Side-chain preferences of a minibinder against a DUF861 domain-containing protein

The target is a DUF861 domain-containing protein from Hyphomicrobiales, represented by this sequence: MIAYKTTGERVELTPLAAKPQILEGNPVESSRRVMDAPSGGPVRSGIYEVTRGKFVIEFGFHELATVLEGTVELTDQDGNSVTYGPGDSWFCLKGEKVIWNVTSDRLRKCFMAVDPDHLSRDGGVMEPLAYKGPQGTGATPVIG

The starting design is a 63-residue minibinder: ETIAEIQLQMFSTFAKLSEKTGNFDPILVFQAQHVIKLLKEQFGGELTPEQKKTLEFAEEVFK

Co-folded model of the target and the binder:
């Protein structure tokens, strides 16, 4: 058995500058990257947190994520809904639009994300010619 | 099949970058180990020998 204390160290998170399309409430997103290669580039891992609310996310990366705390219902464009709690994981492809309904006071997840359009065939990272992150500052792009 | 290949290529990418940069942040390692376990449970009997080699590489790096 491998035991991790995924919440044993409080990680400081930075509020995201860009807002999603909000449907209900006033969800506030924040994150911190533990890998960002190159900075603002196509390979990212870290922690993300959002407060209660309902909003639309279009995944700008392929994303594997695991819920650490809280509860979220994800609804895809076909209307399929799945509720995720601590220990549950999803995989979403770049370009998928998903409605998030955060039903707890907050949702916290860890994630691994890759933009397949900006990787070389050998797995090396290419400098994105047309990468457009929020405000162009190397901040987190659109990814829940 | 196709979903499994994409996930395996993601793990290979992260494993190579972790080794190259020396970045083994506990959050990254936890996420990698957790999802590798889920991938084995979901696709383990369906992986090709090449896909199994990719998974073993990533698993060894994040051990």

The site lies mainly on the target's β-strands, where Met35, Val43, Leu64, Phe91 and Met112 form a hydrophobic surface near the polar Thr66 and Ser89. The binder covers it with its first two helices and the loop between them. All structures and binding outcomes described here come from computation, and none has been measured. Each design is made from, and compared with, the best one so far, called the template. Edited residues always belong to the binder.

The first design combines Ile27→Trp and Phe30→Tyr in helix 2. Ile27 rests against target Val34 and Ile47, and Phe30 against target Tyr4, Leu68 and Cys110. The pair is predicted to weaken binding greatly. Trp27 exchanges target Val34 for Leu68, while Tyr30 keeps only target Cys110; elsewhere, binder Gln9 gains a hydrogen bond to the backbone of target Arg121. The enlarged rings may compete for space, though their effects cannot be separated.

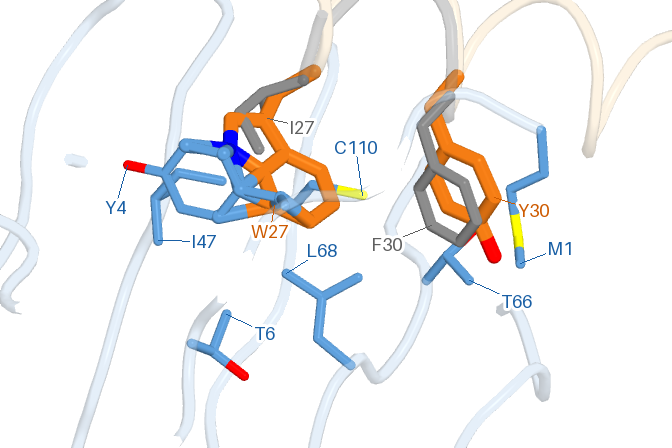
Ile27→Trp and Phe30→Tyr near target Tyr4, Ile47, Leu68 and Cys110, with old side chains in gray, new ones in orange and target residues in blue. Dashes in these pictures mark polar contacts in a single prediction; the text goes by what most predictions agree on, which may be fewer bonds.

Phe14→Met replaces a helix 1 ring that touches target Met35, Val43 to Ser45, and Met112 to Val114. This edit is computed to be highly unfavorable. Methionine misses target Arg44, Ala113 and Val114, and binder Phe11, Asn23 and Leu28 also lose contacts. A slender, flexible chain probably cannot cover this broad patch as the ring does.

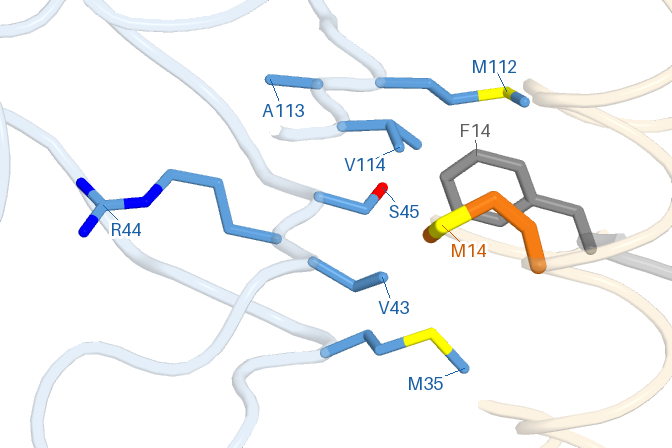
Phe14→Met among target Met35, Val43, Met112 and Val114.

Ile6→Ala and Leu17→Met are made together in helix 1, where Ile6 meets target His62 and Phe91, and Leu17 meets target Met35, Ala37 and Val43. The design underperforms in silico. Ala6 no longer reaches target His62, and Met17 trades target Val43 for Val125. Binder Gln9 and Met10 gain contacts, but Gln7 parts from target Leu64. Looser packing against the strands, from either edit, is a plausible cause.

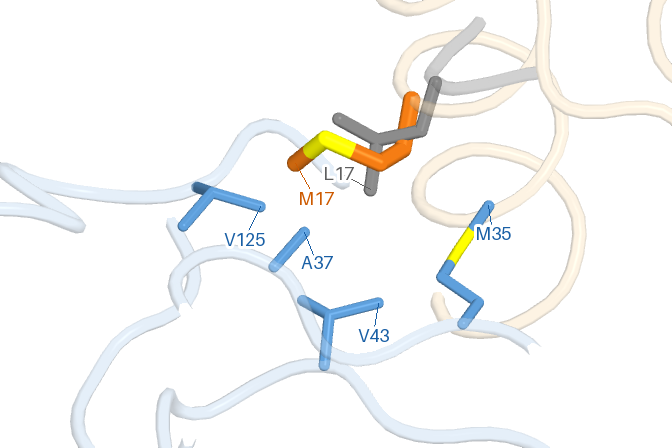
Leu17→Met beside target Met35, Ala37, Val43 and Val125.

His34→Tyr alters a helix 2 residue that lies against target Thr66 and Gly87, hydrogen-bonding to the latter's backbone and to target Ser89. The edit is predicted to be severely damaging. The binder can no longer be placed reliably on the target, perhaps because the longer tyrosine cannot reproduce the hydrogen-bond geometry of histidine's ring nitrogens.

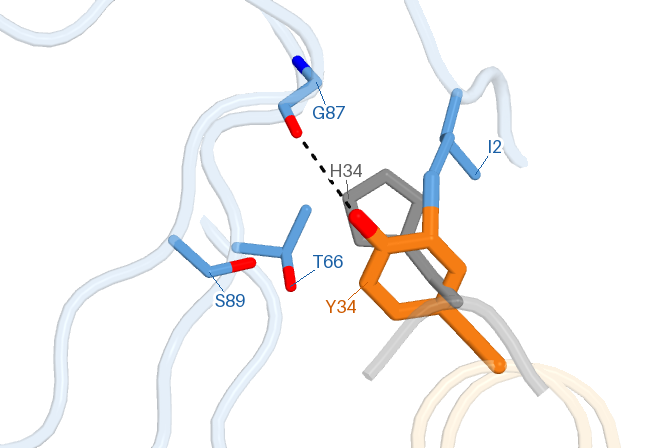
His34→Tyr with target Thr66, Gly87 and Ser89.

Leu28→Val and Gln31→Thr shorten two side chains in helix 2. Leu28 contacts target Met35 and Met112, while Gln31 lies along target Cys110 to Met112 and hydrogen-bonds to target Thr66 and the Leu64 backbone. Together they are predicted to diminish binding sharply, and no dependable bound arrangement emerges. Both replacements may fall short of their partners, and both are β-branched, a shape that helices tend to disfavor.

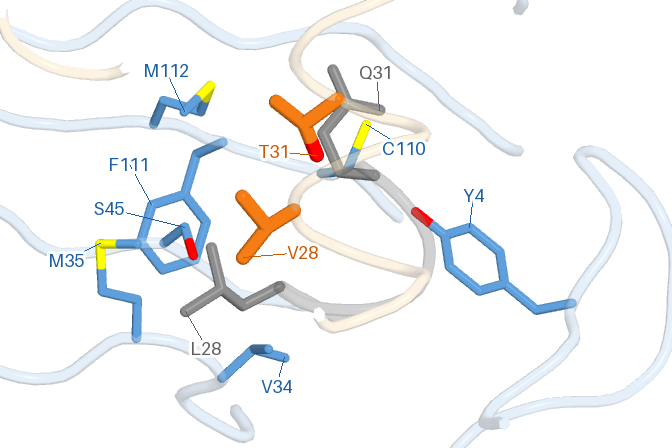
Leu28→Val and Gln31→Thr near target Met35, Cys110, Phe111 and Met112.

In the binder's loop, Asp25→Gln changes a residue that leans on target Val34. The result is computed to be unfavorable. Gln25 keeps that contact and adds a hydrogen bond to the same residue's backbone, but binder Leu28 loses target Met112. The new bond may come at the price of a shift in hydrophobic packing.

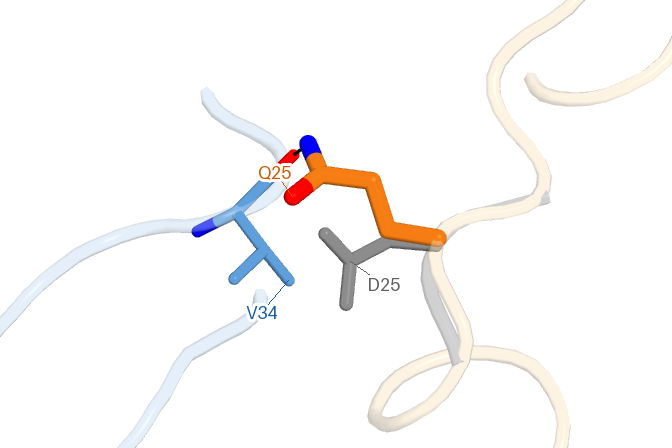
Asp25→Gln next to target Val34.

Gln33→Arg and Gln42→Lys put positive charges at two helix 2 positions with no persistent target contact. This combination is predicted to weaken binding. Arg33 only grazes target Ile2, Lys42 finds no lasting partner, and binder Phe11 and Leu28 lose target Leu64 and Met112, respectively. The effect appears indirect, and the contacts do not reveal how it arises.

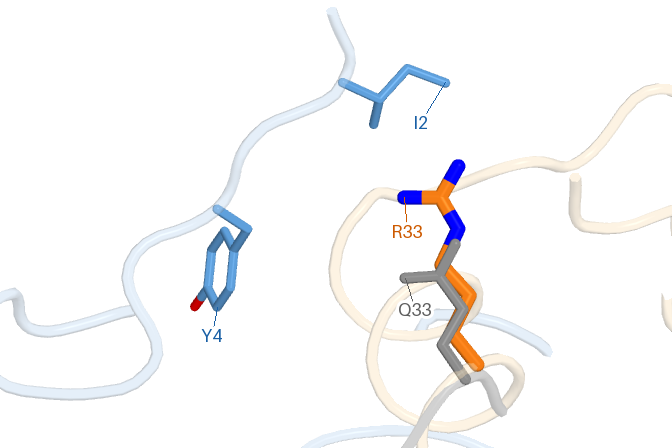
Gln33→Arg near target Ile2 and Tyr4.

Ile27→Val trims the residue touching target Val34 and Ile47, while Gln31→Gly removes the side chain bonded to target Leu64 and Thr66. In silico, the design underperforms by a wide margin, and its position on the target is uncertain. Glycine cannot supply those hydrogen bonds and tends to destabilize helices, although the valine may also contribute.

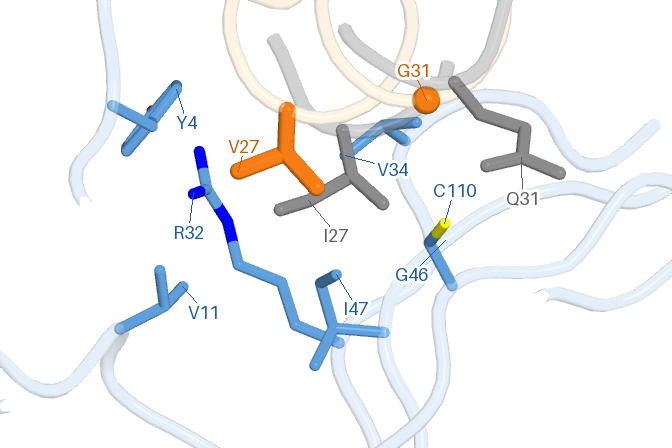
Ile27→Val and Gln31→Gly with target Tyr4, Val34, Ile47 and Cys110.

Ile27→Leu, made alone, moves the branch point of the side chain facing target Val34 and Ile47. It is predicted to diminish binding. Leu27 retains both partners, adds target Tyr4, Gly46 and Cys110, and hydrogen-bonds through its own backbone to that tyrosine. Binder Leu28, however, again loses target Met112, suggesting that extra contacts here do not repay disturbed packing next door.

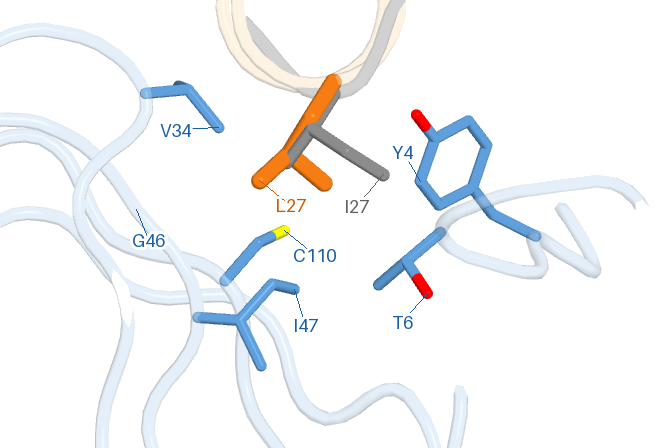
Ile27→Leu among target Tyr4, Val34, Gly46, Ile47 and Cys110.

Val29→Ala is paired with Val35→Ile in helix 2. Val29 has no regular partner on the target, whereas Val35 touches target Leu64. The pair is computed to be strongly unfavorable, with no trustworthy placement of the binder. Isoleucine may fit poorly beside target Thr66 and Ser89, but an effect of Ala29 on the binder's own fold cannot be excluded.

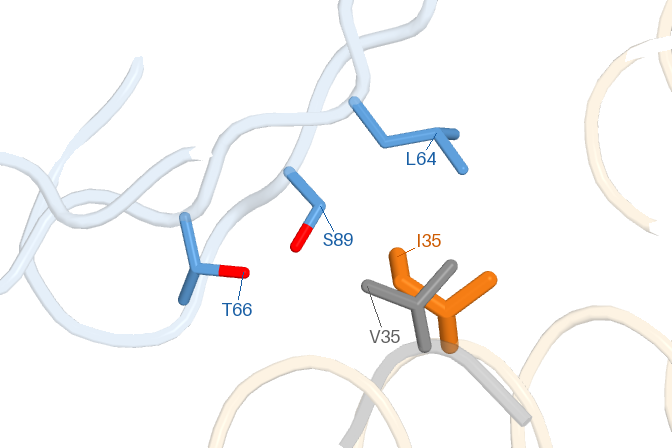
Val35→Ile, overlaid on the template's pose, with target Leu64, Thr66 and Ser89.

Asn23→Gln lengthens a loop residue that hydrogen-bonds to the backbone of target Val34 and touches target Met35. Binding is predicted to weaken markedly. Gln23 loses the bond and merely brushes target Met35 and Asp36; binder Ile27 gains target Cys110, while binder Phe30 loses target Tyr4. The extra methylene probably carries the amide out of position.

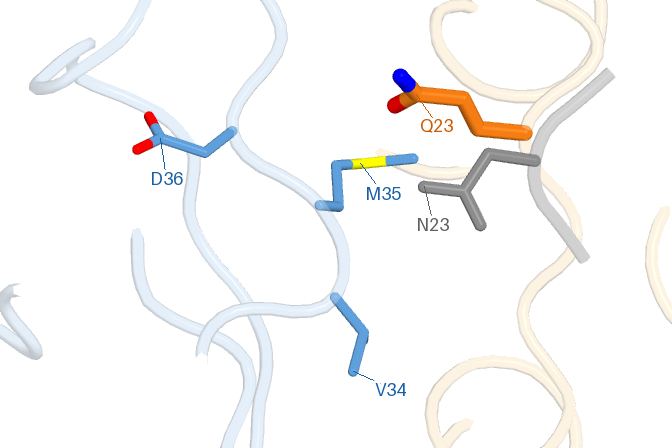
Asn23→Gln beside target Val34, Met35 and Asp36.

Phe30→Val exchanges the ring that meets target Tyr4, Leu68 and Cys110 for a small branched group. The edit is predicted to be very damaging, and the bound arrangement is left unresolved. Valine, though hydrophobic, is presumably too short to span this patch.

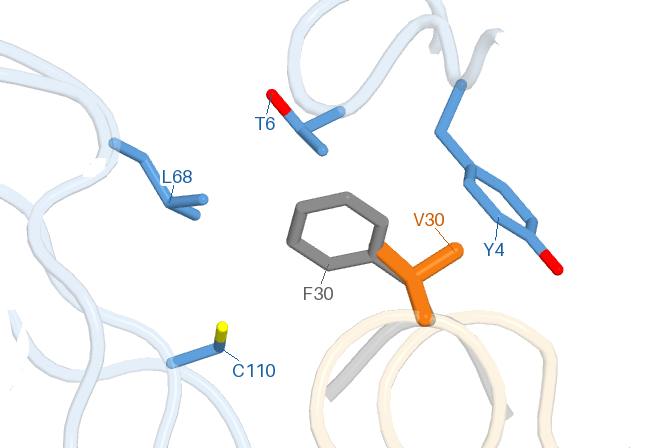
Phe30→Val, overlaid on the template's pose, with target Tyr4, Thr6, Leu68 and Cys110.

Gln33→Ile returns to a position without a steady target partner. The design underperforms heavily in silico and cannot be positioned with confidence. The contacts do not explain this; a β-branched hydrophobic residue may simply suit this part of the helix poorly.

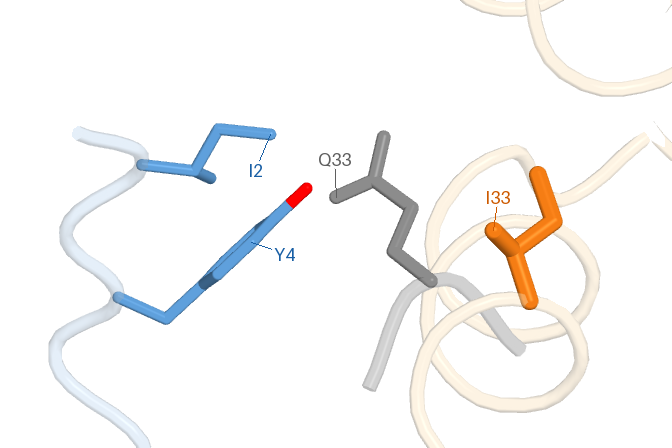
Gln33→Ile, overlaid on the template's pose, with target Ile2 and Tyr4.

Gln31→Asn and Val35→Gln change neighboring turns of helix 2, where Gln31 hydrogen-bonds to target Leu64 and Thr66 and Val35 touches only target Leu64. The pair is predicted to strengthen binding, and both edits enter the template. Asn31 preserves those bonds, though it no longer touches target Phe111. Gln35 stays against target Leu64 and adds hydrogen bonds to target Thr66, Ser89 and the Ala65 backbone. This richer polar network probably outweighs the contacts that binder Phe11 and Phe30 lose with target Met112 and Tyr4, but neither edit can be credited alone.

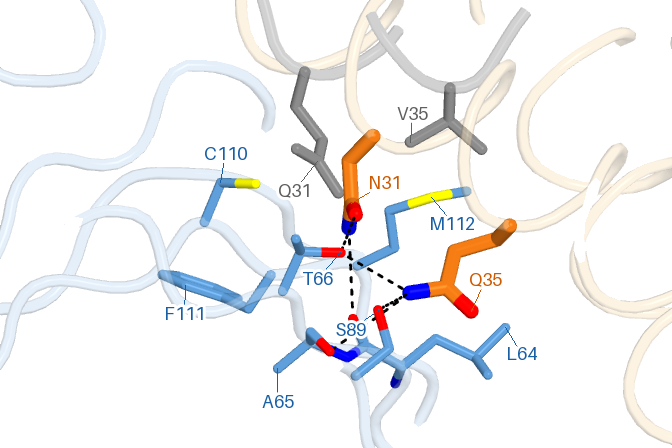
Gln31→Asn and Val35→Gln with target Leu64, Ala65, Thr66 and Ser89.

Gln35→Trp replaces the amide now bonded to target Ala65, Thr66 and Ser89. The change is computed to be unfavorable. Tryptophan spreads over target Leu64 to Thr66, Phe111 and Met112, but keeps only the hydrogen bond to Thr66. Binder His34 gains a bond to that threonine, while binder Asn23, Leu28 and Phe30 lose contacts. The large ring seems to sacrifice polar pairing and unsettle nearby packing.

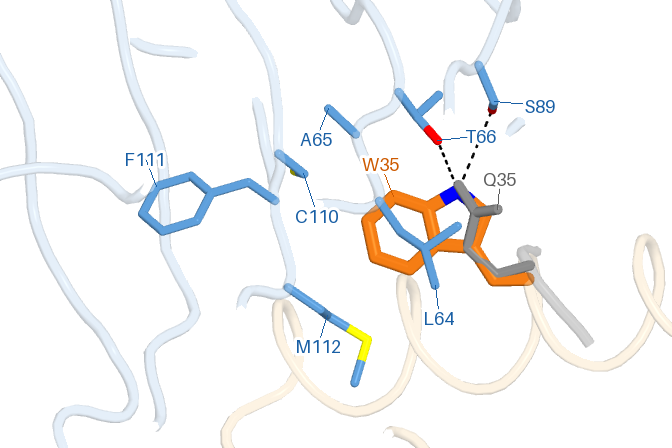
Gln35→Trp among target Leu64, Ala65, Thr66, Ser89 and Met112.

Gln9→Glu places a negative charge on a helix 1 residue that only skims target Val125. It is predicted to boost binding and is carried into the template. Glu9 forms a salt bridge with target Arg121. Binder Phe11 regains target Met112, although binder Met10 and Phe14 lose target Phe91 and Ser45, respectively. Since glutamine and glutamate are nearly the same size, charge pairing is the likely explanation.

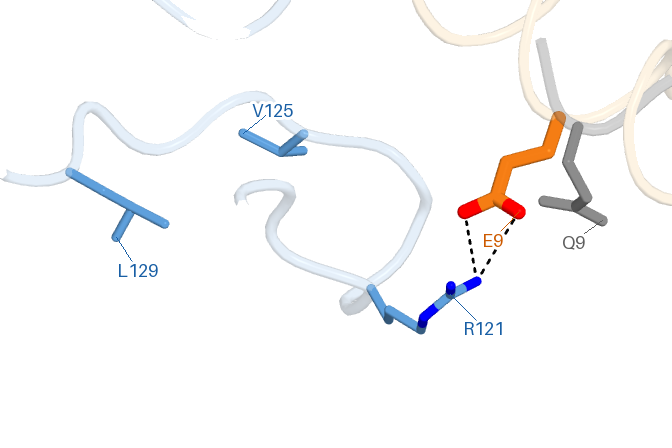
Gln9→Glu near target Arg121, Val125 and Leu129.

Asn31→Arg exchanges the amide that bonds to target Leu64 and Thr66 and sits against target Cys110 and Met112. The edit is predicted to diminish binding drastically and is not retained. No reliable complex is obtained, plausibly because a long, charged side chain finds neither room nor a countercharge where the amide sits.

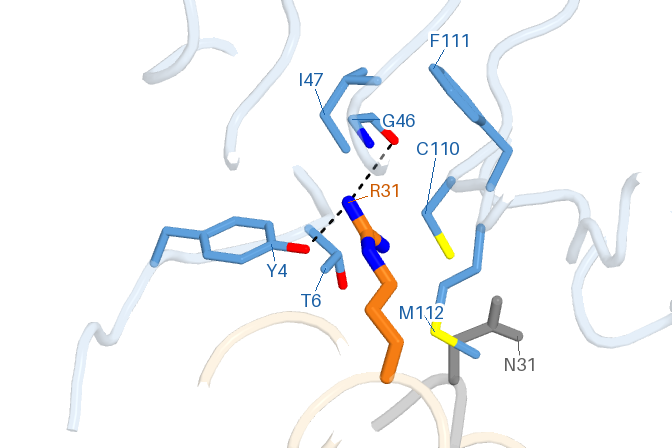
Asn31→Arg with target Ile47, Cys110, Phe111 and Met112.

The best design overall carries Gln9→Glu, Gln31→Asn and Val35→Gln, and it far outperforms the starting design in silico. Its interface is modelled with confidence and also includes a hydrogen bond from binder Lys16 to the backbone of target Gly123.

Its sequence is: ETIAEIQLEMFSTFAKLSEKTGNFDPILVFNAQHQIKLLKEQFGGELTPEQKKTLEFAEEVFK

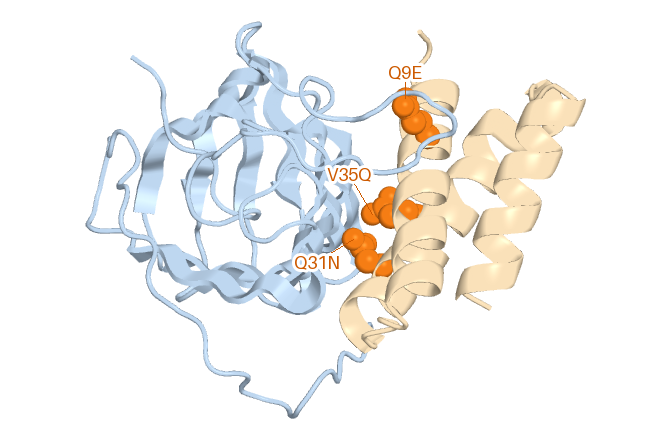
The whole final complex, with the target in pale blue, the binder in pale orange and the side chains that differ from the start as orange spheres.

The predictions favor a binder that covers the target's hydrophobic strands with closely fitted side chains. That means phenylalanine at binder positions 14 and 30 and isoleucine at 27, supported by Ile6, Met10, Phe11, Leu17 and Leu28, none of which is tested alone. Contact between binder Leu28 and target Met112 appears worth preserving, since several lower-ranked designs lose it.

The favored polar residues on the binder are Asn23 against the backbone of target Val34, the group of Asn31, His34 and Gln35 around target Thr66, Ser89 and the nearby backbone, and an acidic Glu9 opposite target Arg121. The predictions argue against removing the ring at binder position 14 or 30, lengthening loop residue 23 or 25, and introducing arginine at 31, isoleucine at 33, tyrosine at 34 or tryptophan at 35. On this surface, they reward side chains of suitable reach and polarity more consistently than side chains that simply touch more of the target.